# Substitutions in a nanobody against UPF0235 protein ENW02_01450

The target is UPF0235 protein ENW02_01450, from a Candidatus Woesearchaeota archaeon.

Target sequence: MKIVTVKIKPNASETKILSQNENKLEVAVAAPPEQNKANIELLKFLTKHFKSKVKIIRGLHSREKIIKID

Starting nanobody, numbered sequentially rather than by an antibody scheme: QVQLVESGGGLVQSGDSLRLSCTASGRLSDLDVVGWYRQAPGKRRELVADIDDEGRIEYADSVKGRFTISRDNTKDTVYLQMNSLKPEDTAVYYCNALDFSRFADYWGKGTQVTVSS

In silico complex, binder last:
């Protein structure tokens, strides 16, 4: 289990990691921020990247999120 | 696929209360976040309140202290108690739910709330 802080930049042309350190990610997200669209795209991306279940535990409606990775 | 059905909307006067209900076709406890959004004519759909599976709640600033979200997992229903209603609360209210593991968000068809002066 790991806890990471993720800052997102929505409305990007593609979803990718922009920067990373031990416990913080900055992620471009190819989806608008509205109506959970960016959240769903982020969850898809991070699940694939970490090959693990991911959960947003804080900041669901914020560009800075706390994410649990199993 | 989860269906969400809202009820409890209507026409009320300023200062009145209403309670909205949203019943899920599946187990509400299997959803990571459930909540309410609203959309007034000519405006974007905006968050009103949501509650996650650990009971963490978020409210829009405009409704704090007046609205209360709750859920009853035994009835698979989420509620929005709306007190001290104002004309600016007039909107279609939509139930929403997120399932993180399935990468899914579900939306109800909405219920109209109209608050007259």
């Amino acid at each position: 289990m790991k806890i990471v802080t993720v800052k997102i930049k929505p409305n990007a042309s593609e979803t990718k990691i922009l920067s990373q350190n031990e416990n913080k990610l900055e992620v471009a997200v190819a989806a608008p921020p509205e109506q959970n669209k960016a959240n769903i795209e982020l969850l898809k991306f991070l699940t694939k990247h970490f090959k693990s279940k991911v959960k947003i535990i804080r900041g669901l409606h914020s560009r800075e999120k706390i994410i649990k990775i199993d | 696929q989860v269906q969400l059905v809202e009820s409890g909307g209507g026409l009320v006067q300023s200062g009145d209360s209403l309670r909205l209900s949203c019943t899920a076709s599946g187990r509400l406890s299997d959803l990571d976040v459930v909540g309410w959004y609203r959309q007034a004519p000519g405006k974007r759909r905006e968050l009103v309140a949501d509650i996650d599976d650990e009971g963490r709640i978020e409210y829009a600033d405009s409704v704090k202290g007046r609205f209360t979200i709750s859920r009853d997992n035994t009835k698979d229903t989420v509620y929005l108690q709306m007190n001290s209603l104002k004309p600016e609360d007039t909107a279609v209210y939509y139930c929403n739910a997120l399932d993180f593991s399935r990468f899914a968000d579900y939306w109800g068809k909405g219920t109209q709330v109209t608050v007259s002066s």

Every structure and every effect on binding described here comes from computational prediction, not from measurement.

## 1. D53T

Predicted affinity is essentially unchanged by D53T, in CDR2, and the starting design remains the running best. Threonine gives up the salt bridge from D53 to target K55, but binder D32 now pairs with that lysine, which may make up the difference.

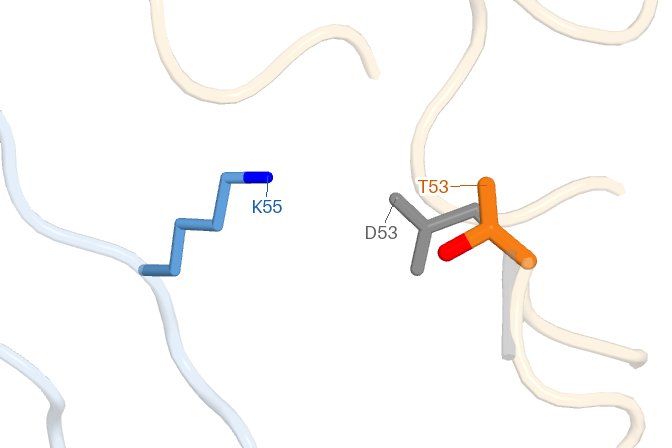
D53T beside target K55, with the old side chain in gray, the new one in orange and the target in blue. Each close-up shows one of several predicted models, with close polar atoms joined by dashes; the text goes by what most predictions agree on, which may be fewer bonds.

## 2. R102K

The CDR3 substitution R102K leaves predicted binding about where it was and is not kept. Neither arginine nor lysine holds a steady contact with the target, and the positive charge is conserved.

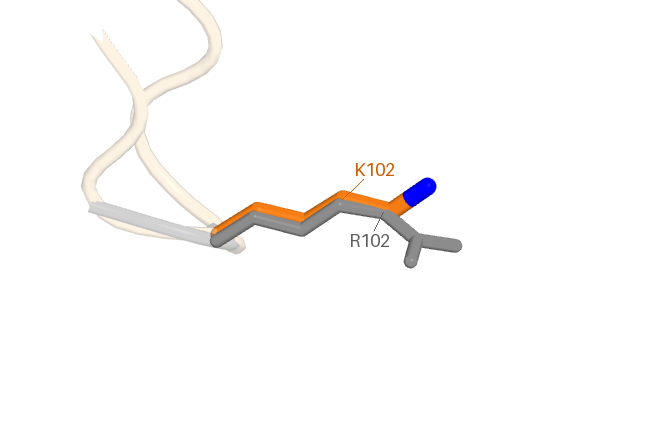
R102K, with no target residue near enough to draw.

## 3. F103W

F103W, also in CDR3, brings a large predicted loss and is dropped. The phenylalanine lies against L43, K44 and T47 on a target helix. Tryptophan keeps those partners and adds a hydrogen bond to T47, while binder Y37 gains a hydrogen bond to target N36 and binder D50 packs against target H61. These contacts do not explain the loss, though the larger indole may fit the helix surface less comfortably.

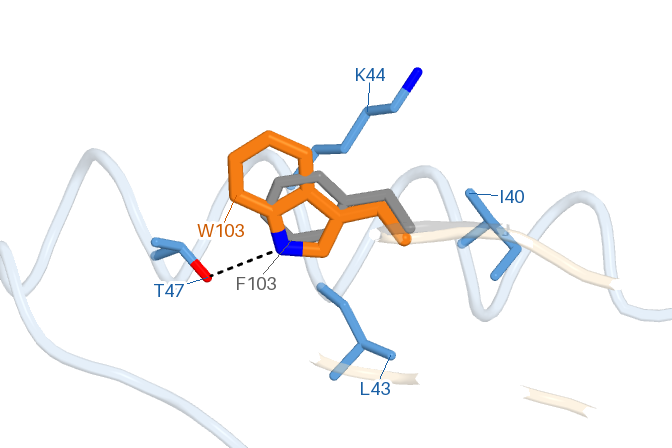
F103W with target I40, L43, K44 and T47.

## 4. A104G

Predicted affinity is higher with A104G, and this CDR3 mutant becomes the running best. Alanine and glycine both only graze target I40. The difference appears next door, where binder D105 now hydrogen-bonds to target N36 and packs against N36 and I40. Glycine allows backbone conformations that other residues disfavor, so it plausibly lets the loop settle its neighbor onto the target.

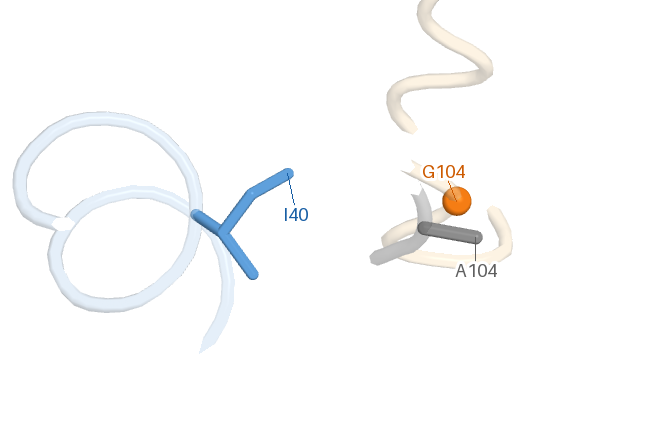
A104G beside target I40.

## 5. D105N

Added to A104G, D105N gives a predicted gain, and the double mutant is carried forward as the running best. Asparagine stays against target I40 but exchanges the aspartate's contacts with target N36 for a hydrogen bond to the backbone of target Q35. N36 finds a new hydrogen-bond partner in Y37 of the binder framework. The amide can donate hydrogen bonds as well as accept them, and is cheaper to bury than a carboxylate, which may suit a position between a polar loop and an isoleucine.

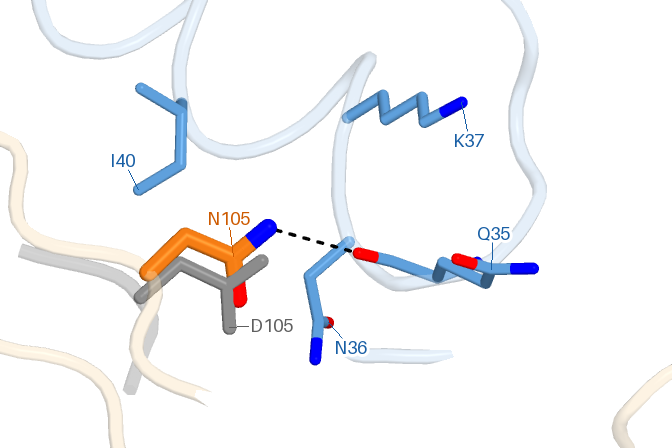
D105N with target Q35, N36, K37 and I40.

## 6. D53G

D53G makes no appreciable difference to predicted affinity, so the aspartate stays. The salt bridge to target K55 disappears again, this time with no replacement. Together with D53T, this suggests that the ion pair contributes little, as is common when water competes for the charges.

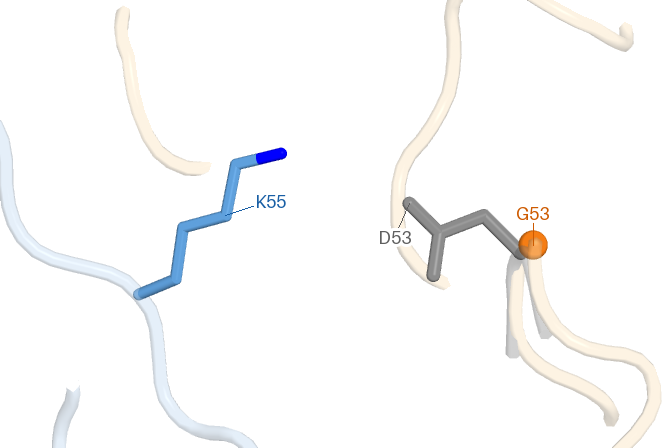
D53G beside target K55.

## 7. F103V

With F103V, predicted binding is much weaker, and the running best stands. Valine touches target I40 and K44 but no longer reaches L43 or T47, and a new contact between binder L98 and target I40 does not compensate. A short, branched side chain probably cannot span the helix face as the phenyl ring does. Since tryptophan also fares poorly, fit seems to matter more than bulk.

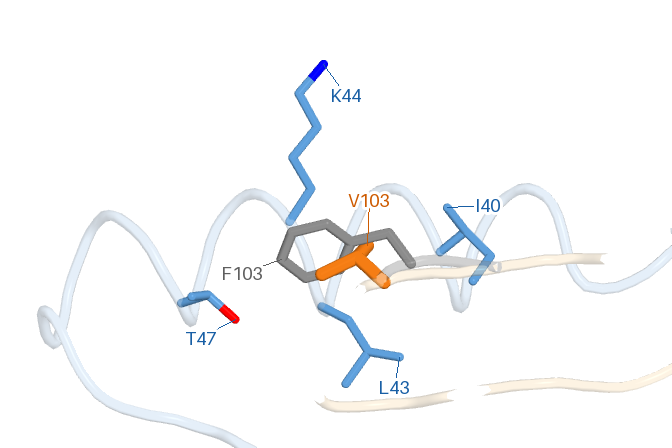
F103V with target I40, L43, K44 and T47.

## 8. G104T

A large predicted loss follows from G104T, so glycine is retained. Threonine, too, only brushes target I40, but binder N105 loses its packing against that residue while binder L98 picks some up. A beta-branched residue restricts the backbone, which fits the idea that position 104 acts through the shape of the loop and the placement of its neighbor.

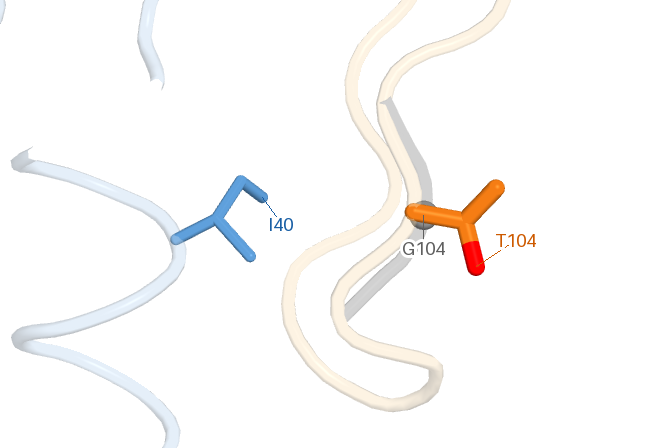
G104T beside target I40.

## 9. N105Y

The N105Y mutant has far lower predicted affinity and is set aside. Tyrosine still rests on target I40, but the hydrogen bond to the target Q35 backbone is gone, as is the one between binder N96 and target N36. The ring seems to disturb a polar network that accommodates the small amide.

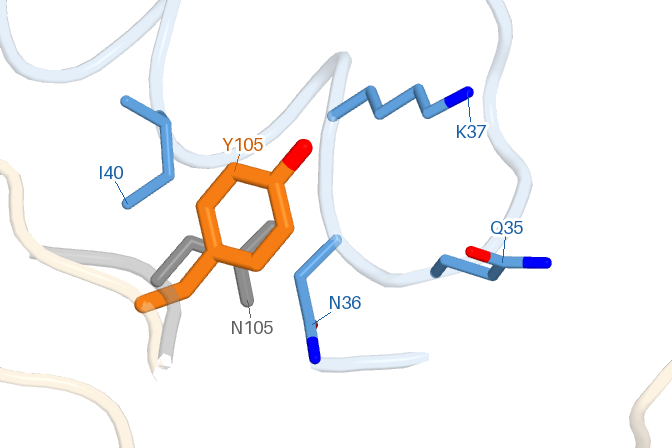
N105Y with target Q35, N36, K37 and I40.

## 10. F100Y

Predicted binding holds level with F100Y, in CDR3, and the running best is unchanged. The phenylalanine bridges target L43 on the helix, K55 and I56 on a strand, and L60 in a loop. Tyrosine keeps all but L60 and adds a hydrogen bond to the I56 backbone. That may be an even trade, with the ring doing most of the work in both cases.

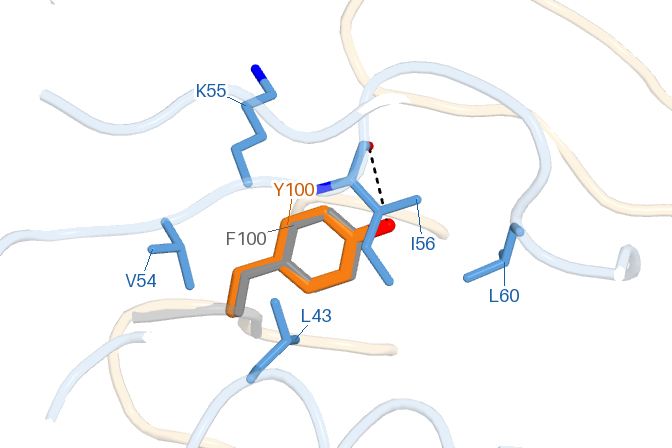
F100Y with target L43, V54, K55, I56 and L60.

## 11. S101G

S101G yields neither a predicted gain nor a loss and is not adopted. Neither residue engages the target consistently. The benefit of glycine at binder position 104 therefore looks specific to that site, rather than a general reward for loosening CDR3.

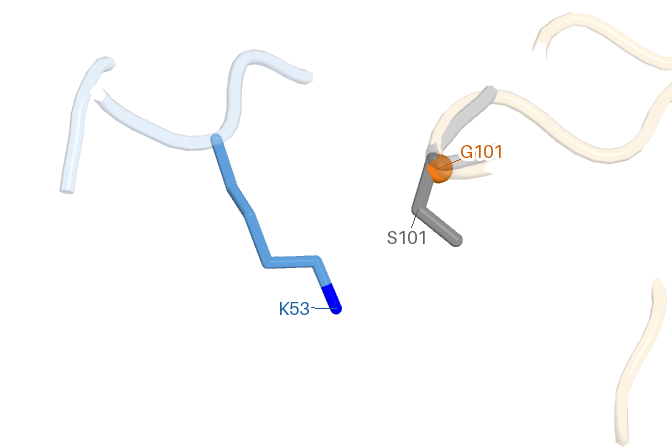
S101G near target K53.

## 12. F100L

Predicted affinity is much lower for F100L, which is discarded. Leucine holds on to target L43 but loses K55, I56 and L60. Hydrophobicity alone is apparently insufficient, and the length and flat face of a ring may be needed to touch helix and strand at once.

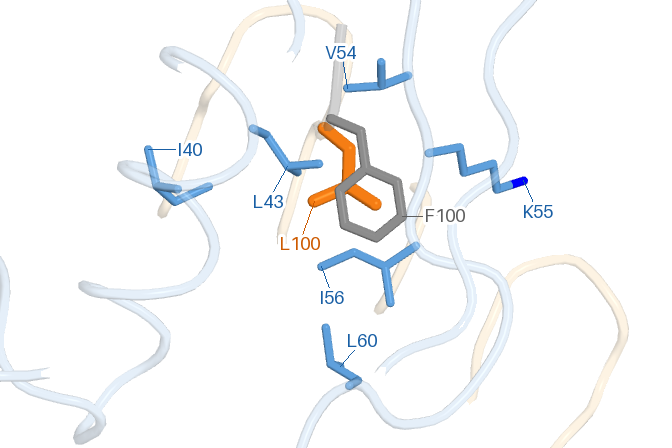
F100L with target I40, L43, V54, K55, I56 and L60.

## 13. L28M

In CDR1, L28M leaves predicted affinity much the same, and leucine stays. One hydrophobic side chain replaces another at a position where neither makes a lasting contact with the target.

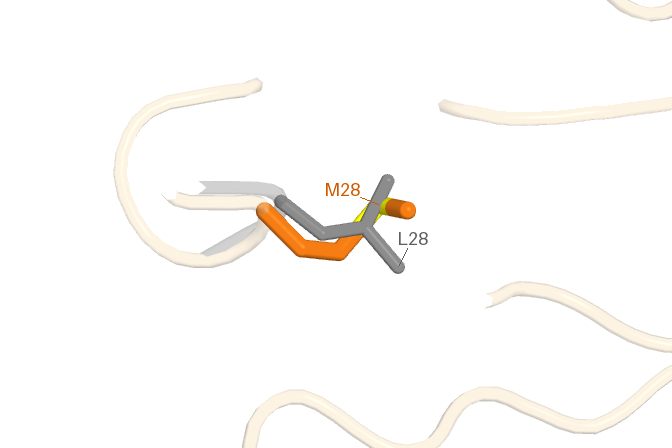
L28M, with no target residue close enough to show.

## 14. R56Y

The CDR2 mutant R56Y is on a par with the running best in predicted binding and does not replace it. In the running best, the arginine hydrogen-bonds to the backbone of target I57, whereas tyrosine leans on target R58. Either the two contacts are of similar value or neither matters much.

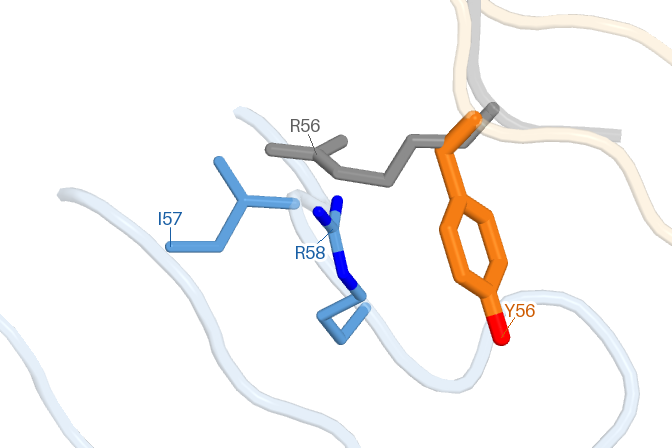
R56Y with target I57 and R58.

## 15. L98F

L98F, in CDR3, makes predicted binding far weaker and is not carried forward. Leucine sits against target N36 and L60, and phenylalanine additionally reaches N39, I40 and L43. However, the hydrogen bond from binder Y37 to target N36 is lost. The ring may crowd the polar contacts around N36, and as with F103W, touching more of the target does not ensure a better fit.

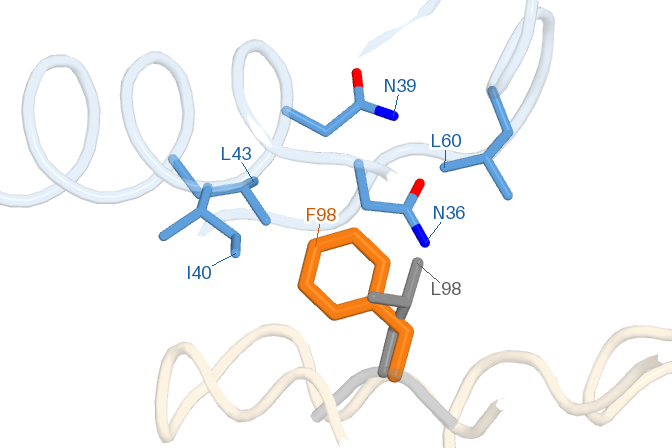
L98F with target N36, N39, I40, L43 and L60.

## 16. F100V

F100V produces a large predicted loss, so phenylalanine remains. Like leucine, valine contacts only target L43 and lets go of K55, I56 and L60. Tyrosine also gives up L60 at no evident cost, which points to the strand contacts with K55 and I56 as the likelier reason a ring is favored.

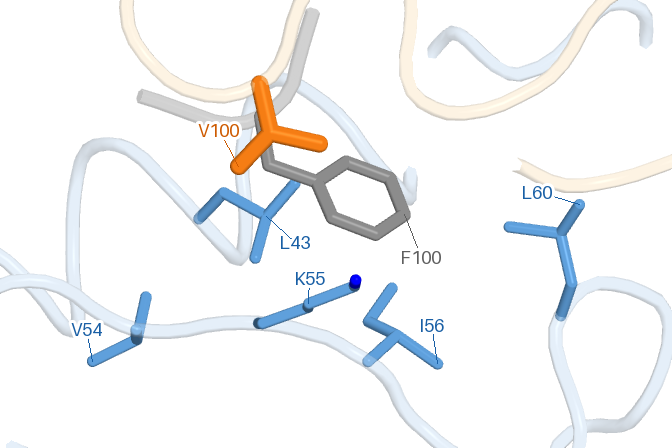
F100V with target L43, V54, K55, I56 and L60.

## 17. R56V

Predicted affinity hardly moves with R56V, and the running best keeps its arginine. Valine loses the hydrogen bond to the target I57 backbone and makes no stable contact in its place. This favors the reading that neither the arginine's nor the tyrosine's contact contributes much.

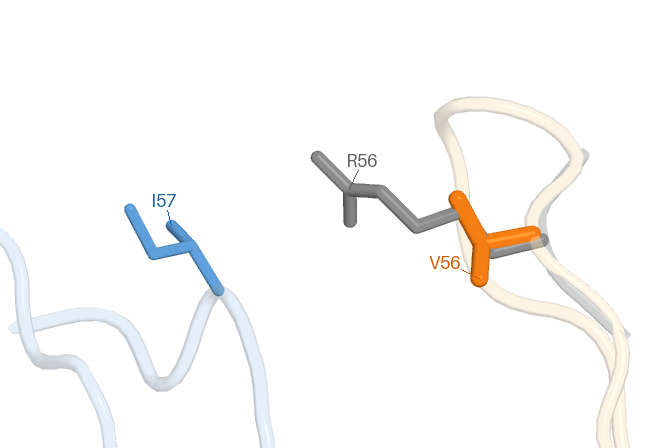
R56V beside target I57.

## 18. D32N

The CDR1 substitution D32N is about neutral for predicted binding and is not kept. Both side chains only skim target K55. In the mutant, binder E54 forms a salt bridge with that lysine, and binder F100 loses contact with target L60. K55 seems able to pair with different acidic binder residues to little net effect.

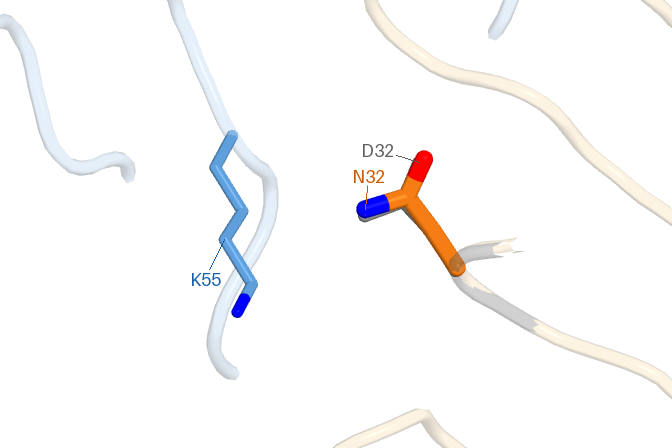
D32N beside target K55.

## The final design

The best design overall carries A104G and D105N. Its predicted affinity is far higher than that of the starting nanobody, and its interface is modelled with confidence.

Final sequence: QVQLVESGGGLVQSGDSLRLSCTASGRLSDLDVVGWYRQAPGKRRELVADIDDEGRIEYADSVKGRFTISRDNTKDTVYLQMNSLKPEDTAVYYCNALDFSRFGNYWGKGTQVTVSS

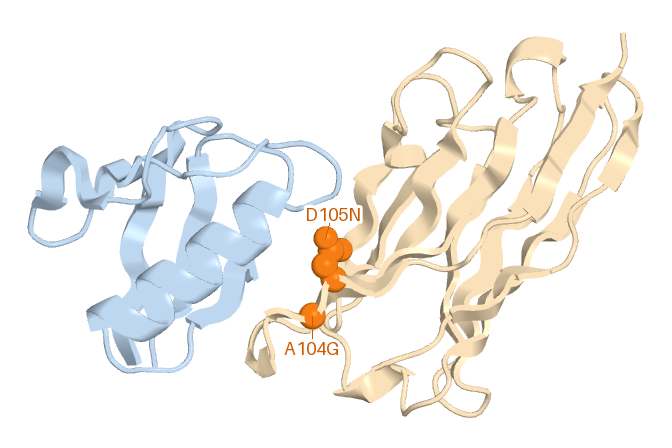
The whole final complex, with the target in pale blue, the binder in pale orange and the A104G and D105N substitutions as orange spheres.

## What this target wants from a binder

The predictions favor a CDR3 with closely fitted hydrophobic side chains. Binder position 100 does best with an aromatic ring, phenylalanine or tyrosine, reaching from target L43 to K55 and I56, and leucine and valine should be avoided there. Binder position 103 favors phenylalanine against target L43, K44 and T47, over both the smaller valine and the larger tryptophan. At binder position 98, leucine is much preferred to phenylalanine.

Near target Q35, N36 and I40, the predictions favor glycine at binder position 104, over alanine and especially threonine, followed by a small neutral amide at 105, over aspartate and especially tyrosine. Binder Y37 and N96 complete this polar network by hydrogen-bonding to target N36, and added bulk around it is best avoided.

The modelled interface also places binder R44 against target E34, binder R45 and W107 against target Q35, binder V33 against target L60, and binder L47 and D50 against target H61, but no mutant tests their importance. Binder positions 28, 32, 53, 56, 101 and 102 tolerate the substitutions tried with little change in predicted affinity, even where a salt bridge or hydrogen bond is lost.